Target, head completion nuclease: MKWCDVTPSVTEWGSEEIIIPYISPVDGRRHRYFPDFYVKVKGKKYLVEVKPFKQTLEPKTQKRHTKRYINEVVTYAVNQAKWKAATEFCKDNSWEFMLITEKELKI

Starting antibody Fv, numbered sequentially along each chain: VH: EVQLVQSGAEVKKPGSSVKVSCKASGGTFSKLIFSWVRQAPGQGLEWMGVINLIRGYTNYAQKFQGRVTITADESTSTAYMELSSLRSEDTAVYYCAREPYTSSLLDSWGQGTLVTVSS VL: NFMLTQPHSVSESPGKTVTISCTRSSGSIGIFSVQWYQQRPGSAPTTVIYEDDRRPSGVPDRFSGSIDSSSNSASLTISGLKTEDEADYYCQSGGYLKLFTVFGGGTKLTVL

The two are predicted to dock like this:
């Protein structure tokens, strides 16, 4: 975790130690989500997910439903369900959920 | 479907160690999560720990912390549980069990391995 | 962490209905999936209910599971009780931090 190691205000961190249950839009059943990182910065706790920026965007509607398009729609829907559940967990526990993309990581 | 076959029964002296194996077939071994669960005679199921091969970490129940080590060998598709400093109360049937990444259901169980610790 | 508490034993006559409770000591029972396992002497546990209320293939529909948020408990209900249902039953659930599993203490079902 290079960012966590070189950021002096980070006092605690872990990789995928938190388990967030969510309802999958694929089957309507409870699944497990493992956010990428848990970090503690200046006494505040964060759940952090790292995703390519394109995966944070709703796929553009297409007339032809290729396998690739269907997979993109499903992936987006599943990610939205995961991130909603993680946000609710964080609110309930005075944590904050952060979604970080390559745009936030560029210097 | 994942199937789990464990090593045979063992008799051990107090103070020694035991290493129980759990060979997996079916599924992709590096994507499996294994728990170890024991059951002393006439007692309930007791979770000992887990190895998450997808993410590469272990977690142990506090009762066994410092005495249990859970490992895996991808080349043989085998998970292991080693319990050290054995005592008579460690006499039990030891199970490996697999859970999918998506739920905590233990959906495959090994046949169990009886470990007897006697002086 | 938390505990799952089950009655030590229950008994009921063939053809009747029995309910086995599983009470969670901390955190909401409804957040994490509850599994139920049946274990006969000398055998590994087998699943009778997973994800609170689902049955694996081959498990009769007289087995059902439910969640009661007000009592923070799960229940396994076996209707039309048969002598072959005589076994030990365990509930199981997890929590938010790292993979771990908690079993209930187990319930011995006697069919008289």
């Amino acid at each position: 975790m290079k960012w966590c190691d070189v950021t002096p205000s980070v006092t605690e961190w872990g990789s995928e130690e938190i388990i967030i249950p969510y309802i999958s839009p694929v089957d309507g059943r409870r699944h497990r989500y493992f956010p990428d990182f848990y970090v503690k910065v200046k006494g505040k706790k964060y759940l952090v997910e790292v995703k390519p920026f394109k995966q944070t965007l709703e796929p553009k509607t297409q007339k032809r439903h290729t396998k690739r398009y269907i997979n993109e729609v499903v992936t987006y829907a599943v990610n939205q369900a995961k991130w909603k559940a993680a946000t609710e967990f964080c609110k309930d526990n005075s944590w904050e959920f952060m979604l970080i993309t390559e745009k936030e990581l560029k210097i | 479907e994942v199937q789990l076959v464990q090593s045979g029964a063992e008799v051990k002296k107090p103070g020694s160690s035991v290493k129980v194996s759990c060979k997996a077939s079916g599924g992709t071994f590096s994507k499996l999560i294994f728990s170890w669960v024991r059951q002393a005679p006439g007692q309930g199921l007791e979770w000992m720990g887990v190895i998450n091969l997808i993410r590469g970490y272990t977690n142990y129940a506090q009762k066994f912390q410092g005495r249990v080590t859970i490992t895996a060998d991808e080349s043989t598709s085998t998970a292991y549980m080693e319990l050290s400093s054995l005592r008579s109360e460690d006499t039990a049937v030891y199970y490996c069990a697999r859970e999918p990444y998506t739920s905590s259901l233990l959906d495959s169980w090994g046949q169990g391995t009886l470990v007897t610790v006697s002086s | 962490n938390f505990m799952l508490t089950q009655p030590h034993s229950v008994s009921e006559s063939p053809g009747k209905t029995v309910t086995i409770s599983c009470t969670r000591s901390s955190g909401s029972i409804g957040i994490f999936s509850v599994q139920w396992y049946q274990q006969r002497p000398g055998s590994a546990p087998t699943t009778v209910i997973y994800e609170d209320d689902r049955r694996p293939s081959g498990v009769p529909d007289r087995f059902s599971g439910s969640i009661d948020s007000s009592s923070n408990s799960a229940s396994l209900t076996i209707s039309g009780l048969k002598t072959e249902d005589e076994a030990d039953y365990y509930c199981q659930s997890g929590g938010y931090l790292k993979l771990f599993t908690v079993f209930g203490g187990g319930t011995k079902l006697t069919v008289l």

All structures and outcomes here are computed predictions, not measurements.

## Step 1: Heavy-chain 102

Heavy-chain T102 rests against target H31 and pairs backbones with target R32. If we introduce T102→R, should we expect improvement?

Prediction: No, expect a decline. The variant has no reliable pose, so contacts cannot explain why. The starting design remains our template, the best so far.

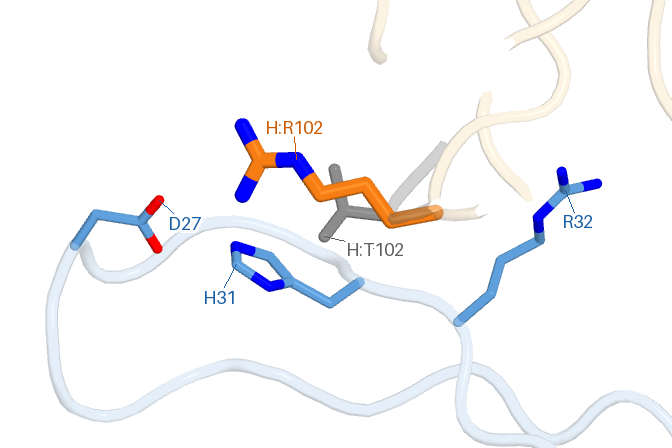
Heavy-chain T102→R, old side chain gray and new orange, with target D27, H31 and R32 in blue. Dashes in these pictures mark polar contacts in a single prediction; some don't hold up in repeat predictions, and the text doesn't count them.

## Step 2: Heavy-chain 100

The backbone of heavy-chain P100 hydrogen-bonds to target R32. How does P100→D affect the bound state?

Prediction: It is destabilised, so proline stays. No dependable pose emerges; perhaps proline's rigidity helps shape CDR-H3.

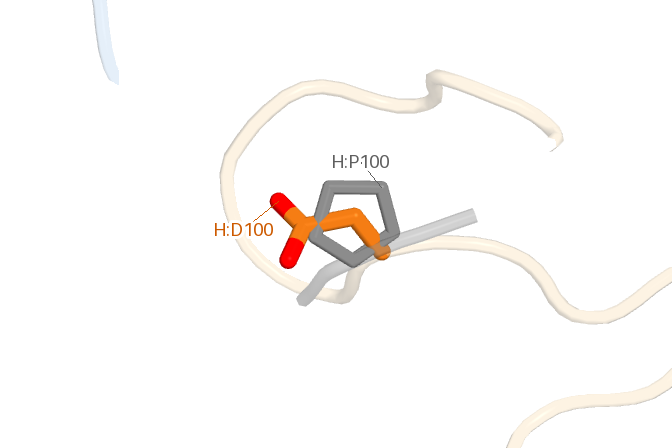
The site of heavy-chain P100→D.

## Step 3: Light-chain 33

Light-chain S33 only grazes target R30. What does S33→N do to complex formation?

Prediction: It is favoured, and N33 joins the template. Asparagine lies against R30 and hydrogen-bonds to its backbone and side chain. The longer amide probably spans a gap that serine cannot.

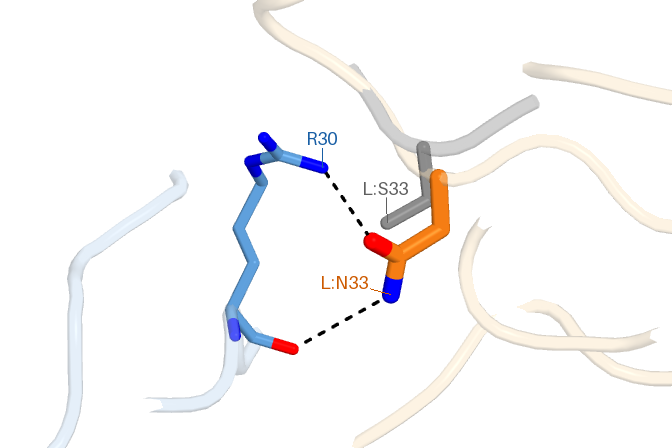
Light-chain S33→N with target R30.

## Step 4: CDR-H3 and CDR-L2

Heavy-chain T102 and S103 hydrogen-bond through their backbones to target R32; light-chain D53 salt-bridges target R29. Which way does binding move with heavy-chain T102→L and S103→D plus light-chain D53→Y?

Prediction: Sharply downward, so the template stands. Tyrosine cannot form that salt bridge, but without a trustworthy pose or separate tests, no single substitution takes the blame.

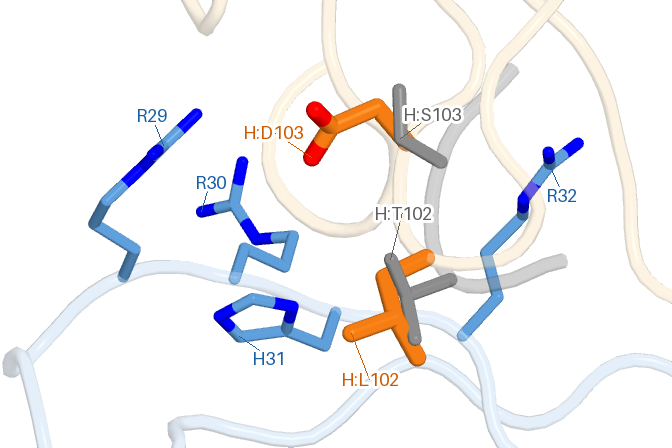
Heavy-chain T102→L and S103→D with target R29 to R32.

## Step 5: Light-chain 31

The backbone of light-chain I31 hydrogen-bonds to target R30. Should we expect I31→K to boost binding?

Prediction: No, expect little change, and isoleucine stays. Lysine merely brushes target P21 and R30, suggesting that the hydrogen bond is dispensable.

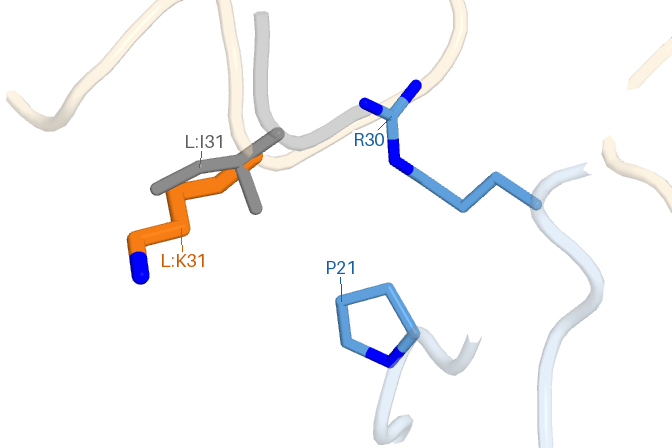
Light-chain I31→K with target P21 and R30.

## Step 6: Heavy-chain 52

Heavy-chain N52 hydrogen-bonds to target E17. If we introduce N52→F, should the binder improve?

Prediction: Yes, improvement is expected, and F52 is carried forward. Its ring lies against target E17 and F34, while heavy-chain Y101 loses its contact with F34. The new packing apparently outweighs the lost hydrogen bond.

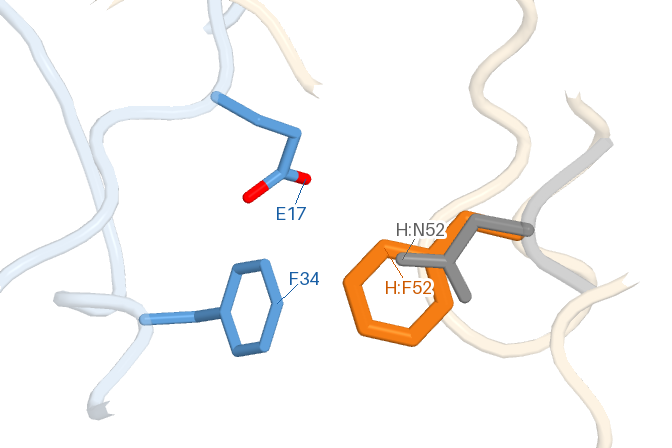
Heavy-chain N52→F with target E17 and F34.

## Step 7: Light-chain 30

Light-chain G30 makes a backbone hydrogen bond to target R30. How would you characterise the impact of G30→D on the bound state?

Prediction: It is essentially unaltered, so glycine stays. The backbone bond persists and aspartate adds no salt bridge, which may explain the indifference.

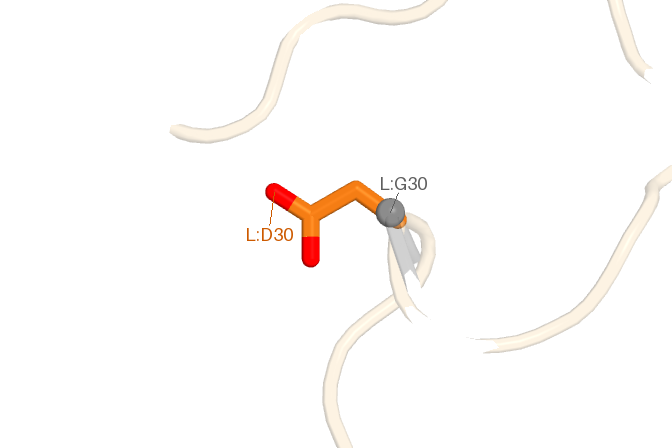
The site of light-chain G30→D.

## Step 8: CDR-H2, CDR-L1 and CDR-L3

Heavy-chain F52 touches target E17 and F34, and light-chain I31 hydrogen-bonds to target R30. Light-chain Y96 pairs backbones with target I19 and contacts target P21 and F89. How does complex formation fare with heavy-chain F52→Y plus light-chain I31→W and Y96→L?

Prediction: It is strongly disfavoured, and none is kept. Heavy-chain Y52 loses E17, light-chain W31 only skims P21 and R30, and light-chain L96 loses P21. Thinner packing is a plausible cause, though the effects cannot be separated.

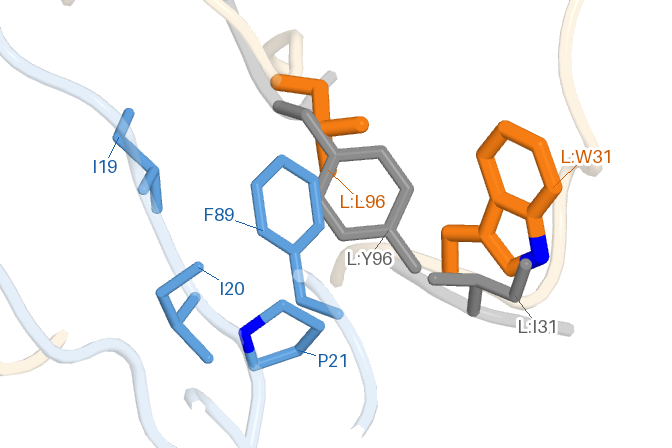
Light-chain Y96→L and I31→W with target I19, I20, P21 and F89.

## Step 9: Heavy-chain 101

The backbone of heavy-chain Y101 hydrogen-bonds to target R32. In which direction does Y101→E shift binding?

Prediction: No appreciable shift, so tyrosine stays. Glutamate keeps the bond and touches target F34, while heavy-chain F52 loses target E17. The backbone may matter more here than the side chain.

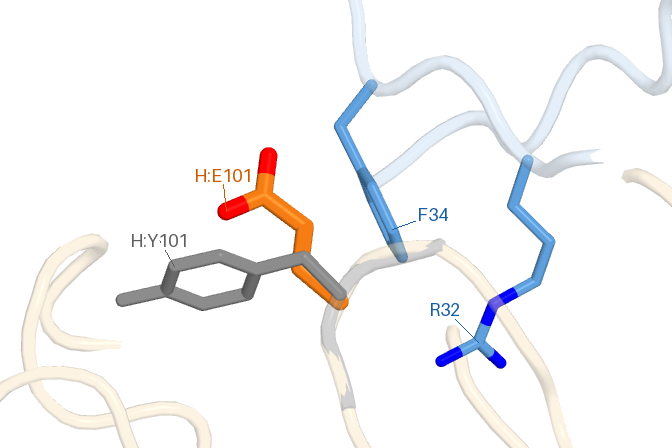
Heavy-chain Y101→E with target R32 and F34.

## Step 10: Light-chain 32

Light-chain F32 sits against target P21. Should we expect F32→P to boost binding?

Prediction: No, expect a steep decline; phenylalanine stays. Proline makes no lasting contact, and light-chain I31 and N33 lose interactions with target R30. Besides removing the aromatic ring, proline probably distorts CDR-L1.

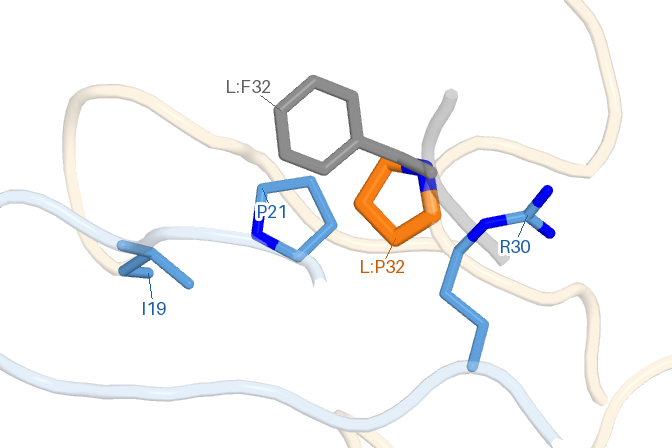
Light-chain F32→P with target I19, P21 and R30.

## Step 11: CDR-H2, CDR-H3 and CDR-L3

Heavy-chain T58 has no persistent contact, heavy-chain T102 meets target H31 and R32, and light-chain L97 grazes target E17, I18 and W95. If we introduce heavy-chain T58→I and T102→R with light-chain L97→Y, should we expect improvement?

Prediction: Yes, and all three enter the template. Heavy-chain I58 still makes no steady contact. Heavy-chain R102 keeps threonine's contacts, adding a salt bridge to target D27 and a hydrogen bond to H31. Light-chain Y97 settles against the hydrophobic target residues I18, F89 and W95.

Either set of contacts could help. Recall, though, that T102→R alone does worse in step 1: its value may depend on context, or its companions may outweigh its cost.

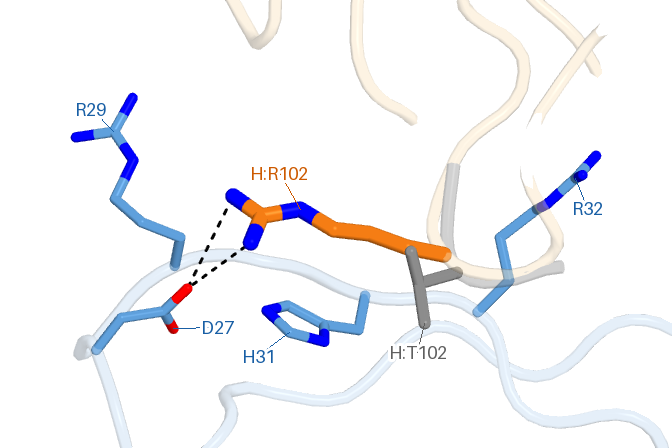
Heavy-chain T102→R with target D27, R29, H31 and R32.

## Step 12: Heavy-chain 103

Heavy-chain S103 offers target R32 a backbone hydrogen bond. What is the impact of S103→W on the bound state?

Prediction: It is destabilised, so serine stays. Tryptophan keeps the bond and reaches target H31, but light-chain N33 no longer lies against target R30. The bulky ring may crowd its neighbours.

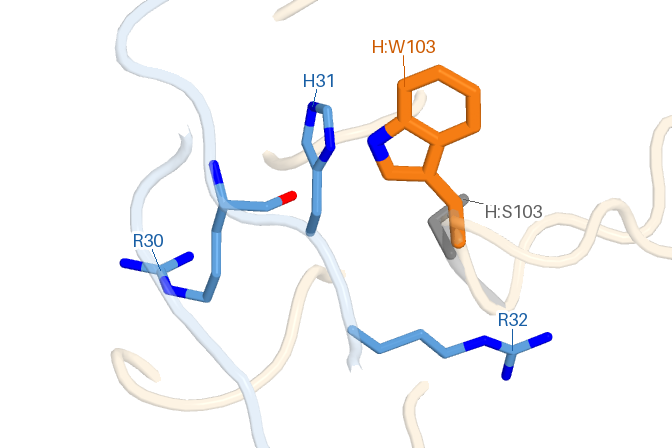
Heavy-chain S103→W with target R30, H31 and R32.

## Step 13: CDR-H3, CDR-L1 and CDR-L3

Heavy-chain R102 engages target D27, H31 and R32, light-chain I31 hydrogen-bonds to target R30, and light-chain Y97 covers target I18, F89 and W95. What happens to complex formation with heavy-chain R102→D plus light-chain I31→K and Y97→S?

Prediction: It is disfavoured, and the template stands. Aspartate loses the D27 salt bridge, serine gives up the hydrophobic packing, and lysine keeps the backbone bond. Since I31→K is neutral in step 5, the other two are likelier causes.

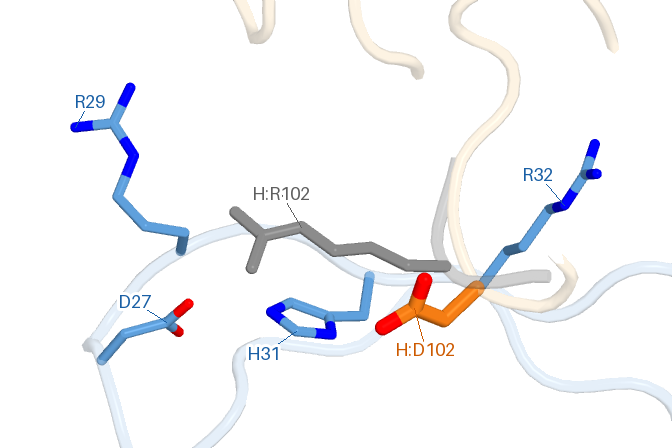
Heavy-chain R102→D with target D27, R29, H31 and R32.

## Step 14: Heavy-chain 57

Heavy-chain Y57 lies across target E16 and E17. Which way does Y57→H move binding?

Prediction: Downward, so tyrosine stays. Histidine hydrogen-bonds to the backbone of target S15 and E16 but loses E17, and heavy-chain R55 loses its E17 salt bridge. The larger ring may help organise this acidic patch.

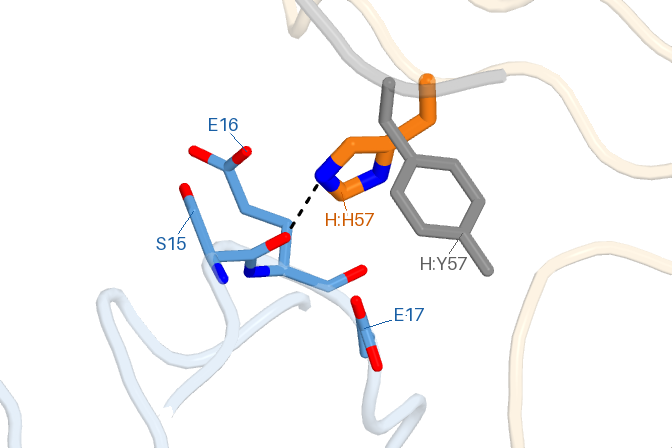
Heavy-chain Y57→H with target S15, E16 and E17.

## Step 15: Light-chain 32 again

Light-chain F32 still rests on target P21. Is F32→D likely to boost binding?

Prediction: No, expect a decline; the template is unchanged. Aspartate only brushes target R30 despite their opposite charges, and light-chain N33 loses contacts there. Together with step 10, this suggests that the ring both covers P21 and positions its neighbour.

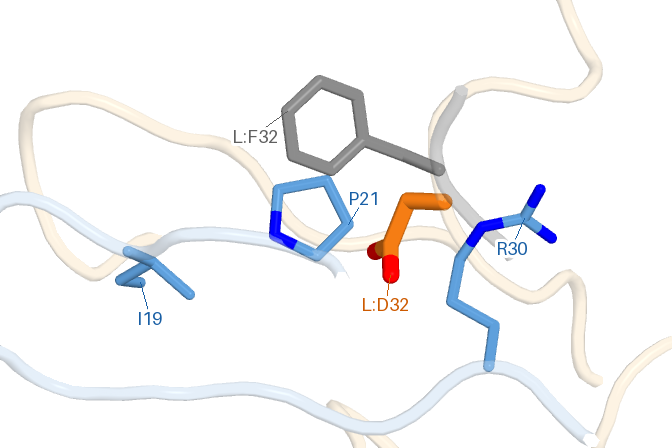
Light-chain F32→D with target I19, P21 and R30.

## Step 16: Heavy-chain 99

Heavy-chain E99 forms a salt bridge with target R32. If we introduce E99→L, should the binder improve?

Prediction: No, expect a large decline, and glutamate stays. The variant cannot be placed reliably; leucine presumably leaves the arginine's charge unbalanced.

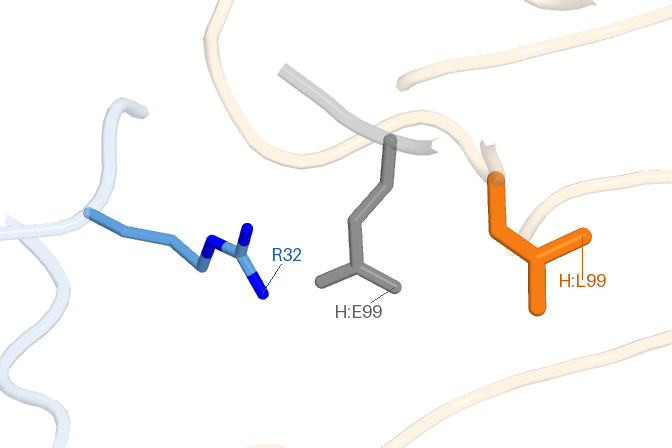
Heavy-chain E99→L laid onto the template's pose, with target R32.

## Step 17: Heavy-chain 99 again

Heavy-chain E99 still pairs with target R32. How does E99→Y affect the bound state?

Prediction: It is greatly destabilised, so glutamate remains. Tyrosine scarcely reaches R32, suggesting that neither bulk nor a hydroxyl replaces the negative charge.

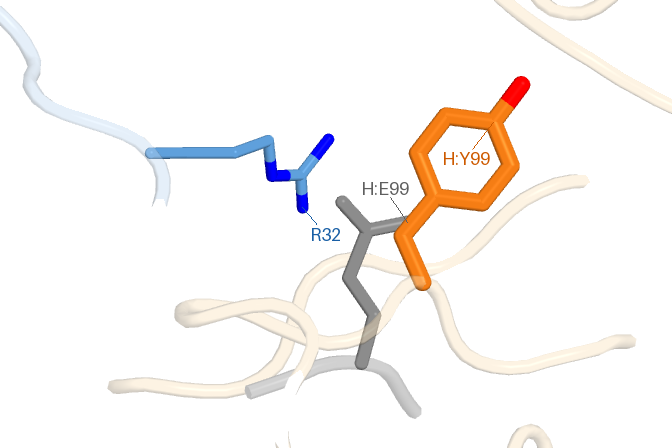
Heavy-chain E99→Y with target R32.

## What does this target want?

The best design comes from step 11 and is predicted to be far better than the start. It carries heavy-chain N52→F, T58→I and T102→R, with light-chain S33→N and L97→Y.

Its sequence: VH: EVQLVQSGAEVKKPGSSVKVSCKASGGTFSKLIFSWVRQAPGQGLEWMGVIFLIRGYINYAQKFQGRVTITADESTSTAYMELSSLRSEDTAVYYCAREPYRSSLLDSWGQGTLVTVSS VL: NFMLTQPHSVSESPGKTVTISCTRSSGSIGIFNVQWYQQRPGSAPTTVIYEDDRRPSGVPDRFSGSIDSSSNSASLTISGLKTEDEADYYCQSGGYYKLFTVFGGGTKLTVL

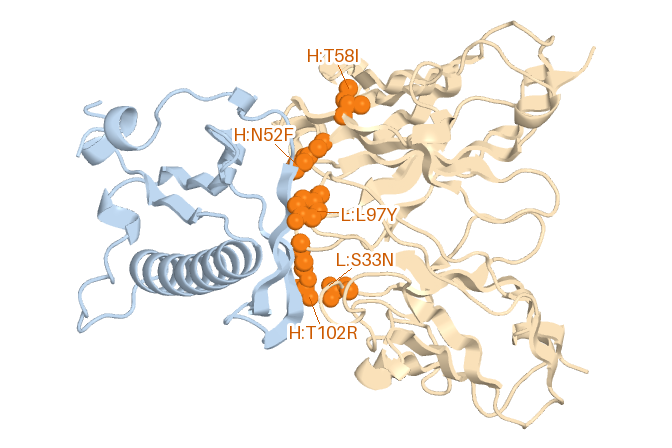
The final complex, target pale blue and binder pale orange, with substituted side chains as orange spheres.

Along the target's basic stretch, the predictions favour acids and hydrogen-bonding groups. Heavy-chain E99 and the CDR-H3 backbone hold target R32, and the amide of light-chain N33 holds target R30. Light-chain E51, D52 and D53 salt-bridge target R29 or R30, though none is tested alone.

Elsewhere they favour aromatic rings: heavy-chain F52 on target F34, heavy-chain Y57 on target E16 and E17, and light-chain F32 on target P21. Light-chain Y96 and Y97 around target F89, and heavy-chain R102 opposite target D27, have support only from combined substitutions.

The predictions argue against removing the charge at heavy-chain 99, trading heavy-chain P100 for aspartate, placing tryptophan at heavy-chain 103, or giving up the aromatic ring at light-chain 32. Light-chain 30 and 31 and heavy-chain 101, which act mainly through their backbones, tolerate the charged residues tried but gain nothing from them.